Researcher: What surface does this nanobody cover on its target, a polymer-forming cytoskeletal protein from Clostridium sp.?

The target sequence: MENKSDMKISGSGSISSGVYNDIKISGSGGILGDVDCNDIKISGSASCKGEIKANNLKVSGSSSFYKDVEVKEFLKIM

The starting nanobody: QVQLVESGGGLVQPGGSLRLSCAASGSLSGFSITGWYRQAPGEQRESVASMLSRTASAYADSVKGRFTISRDNAKNTVALQMNSLKPEDTAVYYCHAYRYEDGRGYHYWGQGTQVTVSS

Predicted starting complex, target first:
């Protein structure tokens, strides 16, 4: 409620819809629904099925995005 | 190797519109991410809009609702429709493309096109 969680996913784990602090996804994990977060880094071959709202987004690898992303500060493709 | 060439920049009054186009020397179908960045004098280069897949786009908050990125596979181009232009949109706009192949990421940049929004 008052504190946002950091989330780190590697391998095949998943993140549910919600509000988070920082998100890091690598390997083949994914986001199952809409997320609102501060910083998010997505690499590897992750699957992002929901809309993403973030301050900063960093992307590399071959991850899939199925819905739009809103970035408040910057998007970086590494 | 691929070359990216931007076009469509120019001088426009506030509230006006411009459409930028980015042509690639090879097929864009091999590029997983394409997008537009901009840099104003004395500022750091910033992302404006990107296509993160065939269906997903990302926009900087400052341009959301005013700019639309699109990709034309038949013409092998990426376009940026810029509406309701403001003086703060004045910058050099750069086309960017990213291809992931054989475990490597490859980045390609155009030379830029000037957009000036001024009375």
């Amino acid at each position: 409620m008052e504190n946002k969680s950091d989330m780190k996913i590697s391998g095949s784990g998943s993140i549910s819809s919600g509000v988070y602090n920082d998100i890091k996804i690598s390997g083949s994990g994914g986001i199952l629904g809409d997320v609102d977060c501060n910083d998010i880094k997505i690499s590897g071959s992750a699957s992002c099925k929901g809309e993403i709202k973030a301050n900063n987004l960093k992307v590399s690898g071959s991850s899939s995005f199925y819905k739009d992303v809103e970035v408040k500060e910057f998007l970086k493709i590494m | 190797q691929v070359q990216l060439v931007e076009s469509g920049g120019g001088l426009v009054q506030p509230g006006g519109s411009l459409r930028l186009s980015c042509a690639a020397s090879g097929s864009l179908s091999g590029f997983s991410i394409t997008g537009w960045y901009r840099q104003a004098p004395g500022e750091q280069r910033e992302s404006v809009a990107s296509m993160l897949s065939r269906t997903a786009s990302a926009y900087a908050d400052s341009v959301k609702g005013r700019f639309t990125i699109s990709r034309d596979n038949a013409k092998n181009t990426v376009a940026l429709q810029m509406n309701s232009l403001k003086p703060e949109d004045t910058a050099v706009y750069y086309c960017h493309a990213y291809r992931y192949e054989d475990g490597r990421g490859y980045h390609y940049w155009g030379q830029g096109t000037q957009v000036t929004v001024s009375s």

Modeller: It covers the strands and loops at the target's C-terminal end. With each chain numbered sequentially, not by an antibody scheme, the binder's CDR2 pairs backbone to backbone with target Val69 and Val71 and lies against Phe65, while CDR1 and CDR3 meet target Ile77. All structures here, and the outcomes judged from their interfaces, are computed rather than measured.

Researcher: Each round modifies the best design so far, the reference. What does Ile33→Phe do in CDR1?

Modeller: Computed binding is about level, so the reference stays. Ile33 touches target Ile77, and the larger ring also reaches Val59 and Phe65. Binder Thr55 gains a hydrogen bond to the backbone of target Tyr66. The contacts don't explain why these additions bring no benefit.

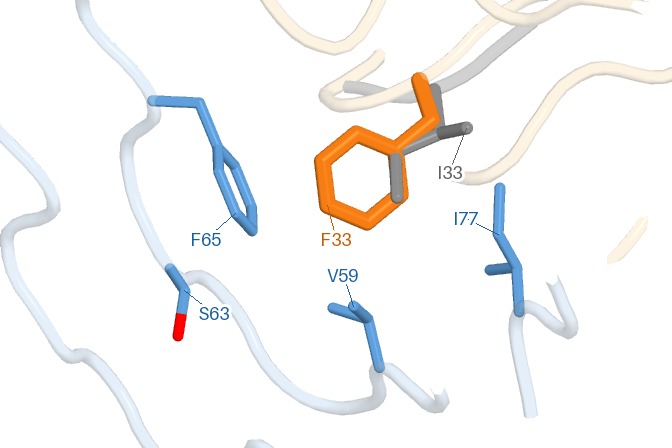
Ile33→Phe, with the old side chain gray, the new one orange, and target Val59, Ser63, Phe65 and Ile77 blue. Dashes in these pictures mark polar contacts in a single prediction; the text goes by what most predictions agree on, which may be fewer bonds.

Researcher: And Tyr98→His in CDR3?

Modeller: That is inferior by the score. Tyr98 rests on target Ile77 and hydrogen-bonds to the Gly61 backbone. With histidine, the binder has no reliable predicted placement. A smaller, more polar ring may suit the greasy Ile77 surface poorly.

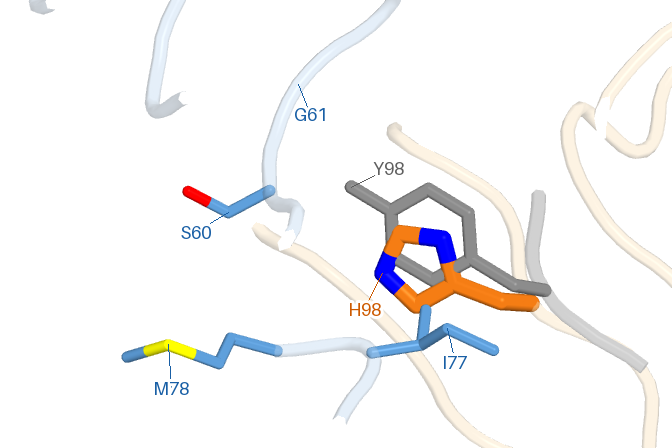
Tyr98→His beside target Ser60, Gly61, Ile77 and Met78.

Researcher: What about Leu52→Tyr in CDR2?

Modeller: Computed binding goes down. Leu52 nestles against target Phe65 and Val69, a natural setting for an aliphatic side chain. The tyrosine variant cannot be positioned with confidence, perhaps because its long ring and hydroxyl don't fit that hydrophobic patch.

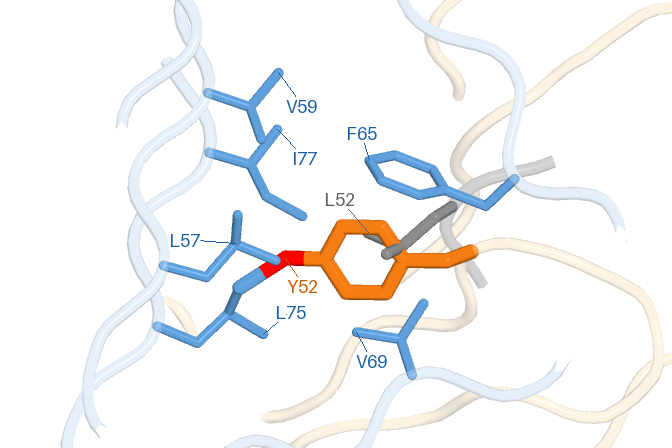
Leu52→Tyr among target Leu57, Val59, Phe65, Val69, Leu75 and Ile77.

Researcher: Suppose CDR3 takes His96→Ser, Tyr98→Asn and Tyr100→Ala together?

Modeller: The combination is computed to be roughly neutral and is not kept. The binder adopts a different pose. Its positions 96 and 98 both leave target Ile77, though Asn98 still bonds to the Gly61 backbone and now touches Ser62. Where Tyr100 lay over target Gly61 and Ser62, Ala100 meets Ser45 and Ser63, and its backbone bonds to Ser62 and Ser64. These polar contacts may offset the lost packing.

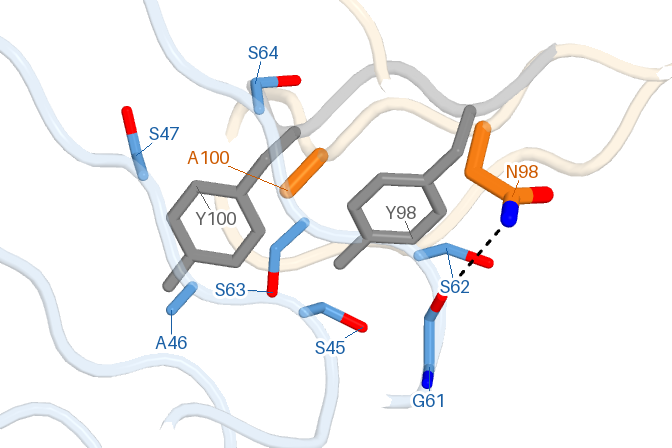
Tyr100→Ala and Tyr98→Asn near target Ser45 and Gly61 to Ser64, with the old binder laid onto the new pose.

Researcher: How do Ser50→Thr, Thr55→Tyr and Ser57→Ala fare in CDR2?

Modeller: Together they are superior by the score, and this becomes the reference. Thr55 only grazes the target, whereas Tyr55 lies against target Tyr66, plausibly a useful aromatic contact. Binder Ala57 keeps the backbone pairing with target Val69 but loses the bond to Asp68, and Thr50, like the serine, just brushes target Leu75. Binder Ser53 also settles against target Phe65, while Tyr100 leaves target Ser62. No single replacement can be given the credit.

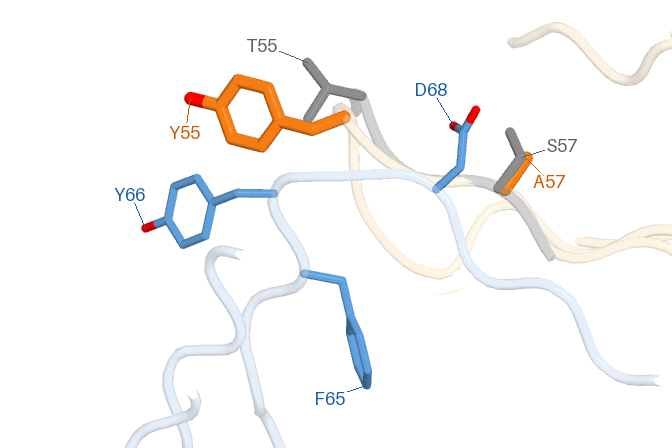
Thr55→Tyr and Ser57→Ala by target Phe65, Tyr66 and Asp68.

Researcher: What follows from Ser53→Tyr and Tyr59→Ile in CDR2, with Tyr98→Arg?

Modeller: Computed binding goes down sharply, and no trustworthy pose emerges. In the reference, Ser53 bonds to the backbone of target Phe65, Tyr59 lightly touches Val69 and Val71, and Tyr98 bonds to Gly61 while covering Ile77 and Met78. Bulk at binder position 53 or a charge beside those nonpolar residues could be responsible, but the effects can't be separated.

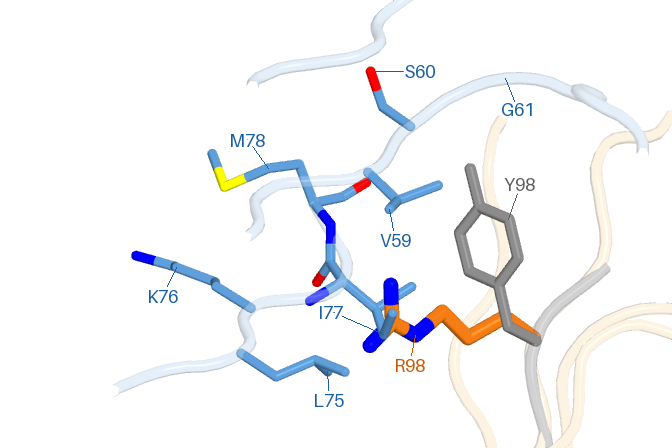
Tyr98→Arg near target Gly61, Ile77 and Met78, with the variant laid onto the earlier design's pose.

Researcher: And Tyr100→Gly on its own?

Modeller: The replacement is computed to be unfavorable. The tyrosine lies against target Gly61, which glycine scarcely reaches. Having no side chain, Gly61 offers exposed backbone for a flat ring to cover. Removing the ring probably sacrifices that cover and may also loosen CDR3.

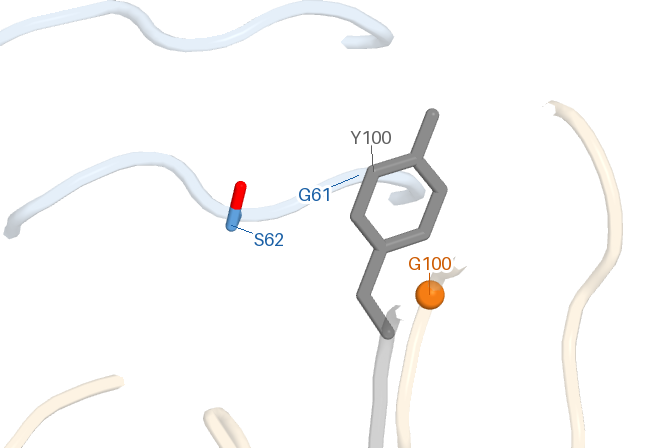
Tyr100→Gly next to target Gly61 and Ser62.

Researcher: What happens with Ser32→Leu in CDR1, Thr50→Ser and Tyr98→Leu?

Modeller: That set is far inferior by the score. Ser32 and Thr50 make only glancing contact, with target Gly61 and Leu75 respectively, while Tyr98 engages Gly61, Ile77 and Met78. The variant's placement is too uncertain to read contacts from. Serine at 50 is tolerated in the starting binder, so suspicion falls more on the leucines, though neither is tested alone.

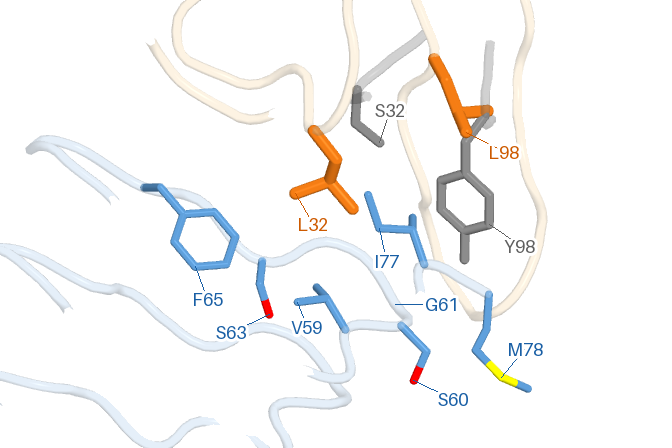
Tyr98→Leu and Ser32→Leu around target Val59, Gly61, Phe65, Ile77 and Met78.

Researcher: How about Tyr98→Val?

Modeller: Computed binding goes up, making this the new reference. Valine gives up the tyrosine's bond to target Gly61 and its contact with Met78, but stays on Ile77. Meanwhile binder Thr50 closes on target Leu75, Ala57 bonds to Asp68, and Tyr59 pairs with the Val69 backbone. A compact, nonpolar side chain may let CDR2 seat better, and unlike histidine it matches the chemistry of Ile77.

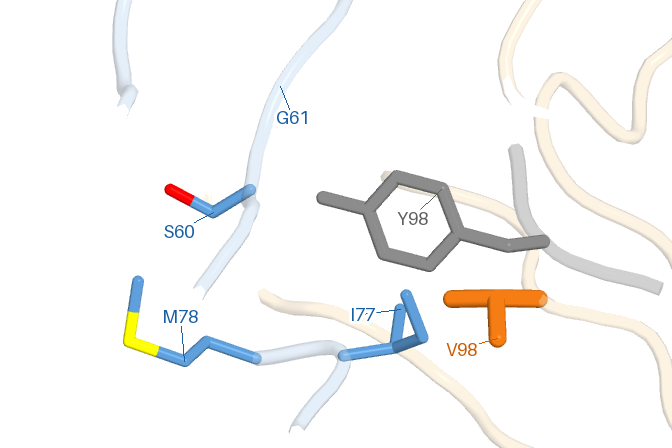
Tyr98→Val with target Ser60, Gly61, Ile77 and Met78.

Researcher: What does Ile33→Phe do in this reference?

Modeller: Here it is computed to be favorable, and it is carried forward. The ring extends the isoleucine's contact with target Ile77 to Val59 and Ser60. Binder Ser32 gains a bond to the target Gly61 backbone and Tyr59 meets Asp68, although Thr50 and Ala58 ease off target Leu75 and Val69. The same replacement is neutral in the starting binder, so context matters. Perhaps the smaller Val98 leaves room for the ring, though CDR2 differs too.

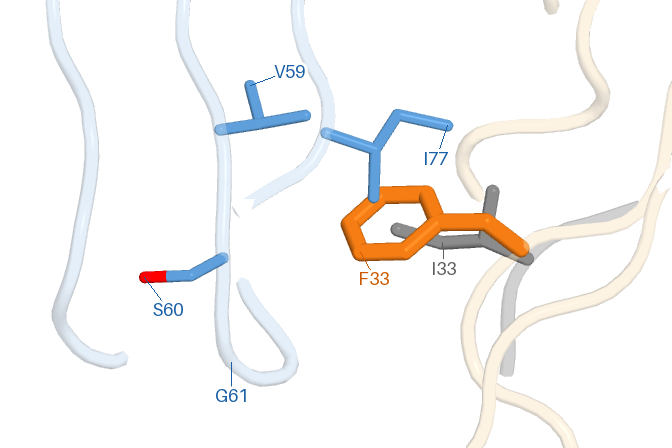
Ile33→Phe against target Val59, Ser60, Gly61 and Ile77.

Researcher: And its neighbor, with Ser32→Ala?

Modeller: The two designs are about equal by the score, so serine stays. Alanine loses the hydrogen bond to the target Gly61 backbone and only skims that residue. The bond apparently adds little, perhaps because water can satisfy the same groups.

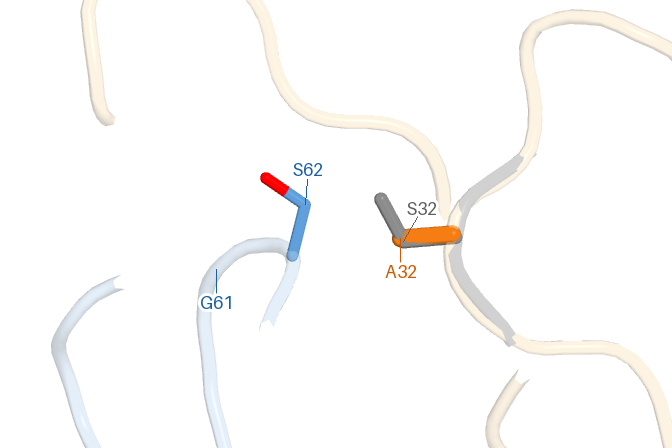
Ser32→Ala near target Gly61 and Ser62.

Researcher: What is the effect of Tyr100→Phe?

Modeller: It is inferior by the score. By now Tyr100 covers target Ser60, Gly61 and Met78 and hydrogen-bonds to the Met78 backbone. Phenylalanine keeps the packing and adds Ile77, but loses the bond, and binder Phe33 slips off target Ser60. The hydroxyl seems to help anchor CDR3 in this pose.

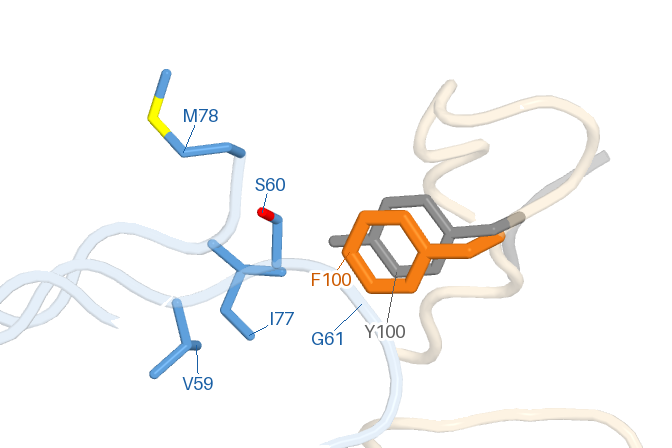
Tyr100→Phe beside target Ser60, Gly61, Ile77 and Met78.

Researcher: What about Ala57→His in CDR2, with His96→Tyr and Gly105→Tyr in CDR3?

Modeller: They are computed to be strongly unfavorable, leaving no dependable model of the complex. Ala57 uses its backbone to bond with target Asp68 and Val69, while His96 and Gly105 sit at the fringes of target Ile77 and Met78. Every replacement adds bulk, so crowding is plausible, but its source is unclear.

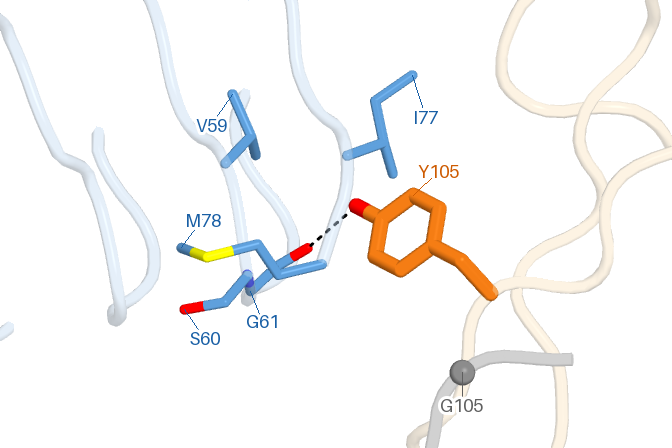
Gly105→Tyr near target Val59, Ser60, Gly61, Ile77 and Met78.

Researcher: And Asp102→Asn in CDR3?

Modeller: Computed binding is essentially unchanged, as is the reference. Neither side chain makes lasting contact with the target, which is probably why removing the charge matters so little.

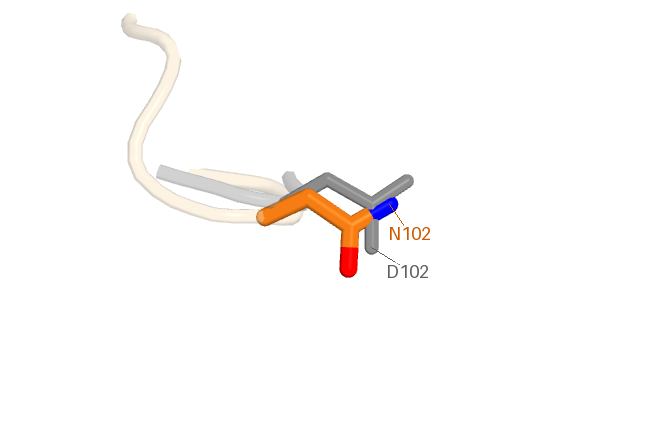
Asp102→Asn, with no target residue close enough to be drawn.

Researcher: How does Phe33→Leu compare?

Modeller: Computed binding goes down. Leucine keeps target Ile77 but loses Val59 and Ser60, and binder Ser32 no longer bonds to target Gly61. Since that bond appears dispensable, the lost packing is the likelier cause. Like isoleucine, leucine seems too short to span this patch.

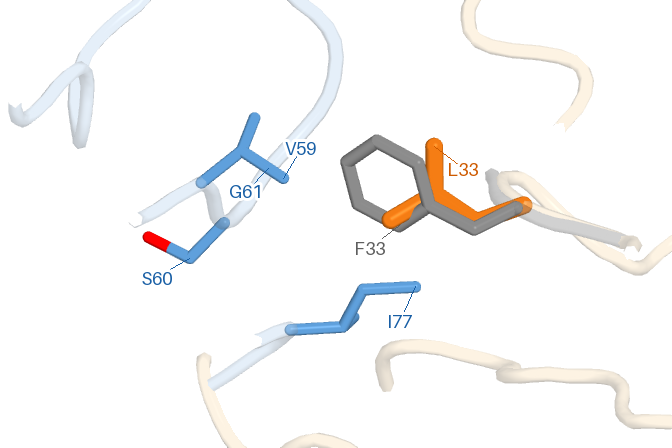
Phe33→Leu by target Val59, Ser60, Gly61 and Ile77.

Researcher: What does Ala57→Val do?

Modeller: It is computed to be unfavorable. The backbone bonds to target Asp68 and Val69 survive, but binder Tyr59 loses its contact with Asp68, and binder Asp61 its contact with target Glu70. A branched side chain may nudge the neighboring strand out of its close fit.

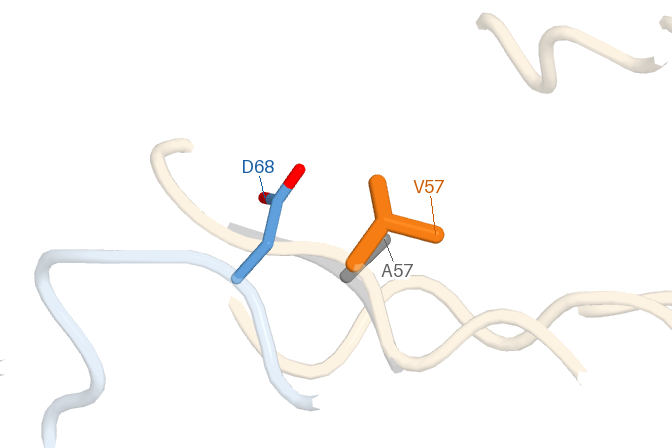
Ala57→Val next to target Asp68.

Researcher: Which design is best overall?

Modeller: The one carrying Ile33→Phe, Ser50→Thr, Thr55→Tyr, Ser57→Ala and Tyr98→Val. It is far superior to the start by the score, and its interface is predicted with confidence.

Its sequence: QVQLVESGGGLVQPGGSLRLSCAASGSLSGFSFTGWYRQAPGEQRESVATMLSRYAAAYADSVKGRFTISRDNAKNTVALQMNSLKPEDTAVYYCHAVRYEDGRGYHYWGQGTQVTVSS

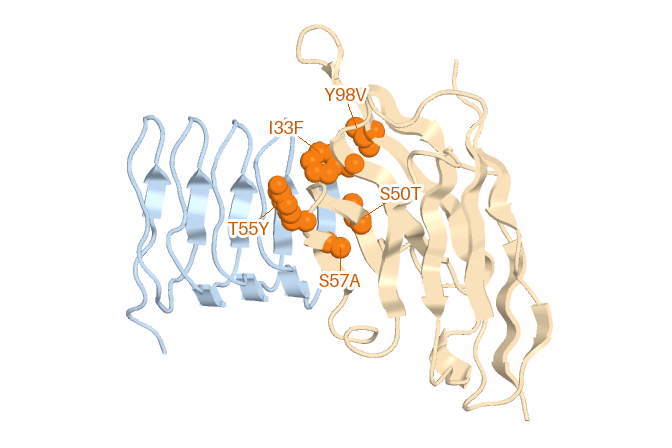
The final complex, with the target pale blue, the binder pale orange and the side chains that differ from the start as orange spheres.

Researcher: So what does this target want from a binder?

Modeller: The predictions favor a paired strand with hydrophobic cover alongside it. Binder positions 57, 59 and 61 make backbone bonds along target Asp68 to Val71, and 57 does best small. Leu52 fits target Phe65 and Val69, Ser53 bonds to the Phe65 backbone, and Tyr55 meets Tyr66, though its benefit is seen only in combination.

Around target Ile77, they favor phenylalanine at binder position 33, reaching to Val59, together with compact valine at 98, while His107 adds packing and a bond to the Ile77 backbone. Binder position 100 suits tyrosine, with its ring over target Gly61 and its hydroxyl apparently holding the Met78 backbone. Binder positions 32 and 102 tolerate the mild replacements tried.

In this pose, the predictions argue against tyrosine at binder position 52, histidine at 98, valine at 57, leucine at 33, glycine or phenylalanine at 100, and adding several bulky side chains at once.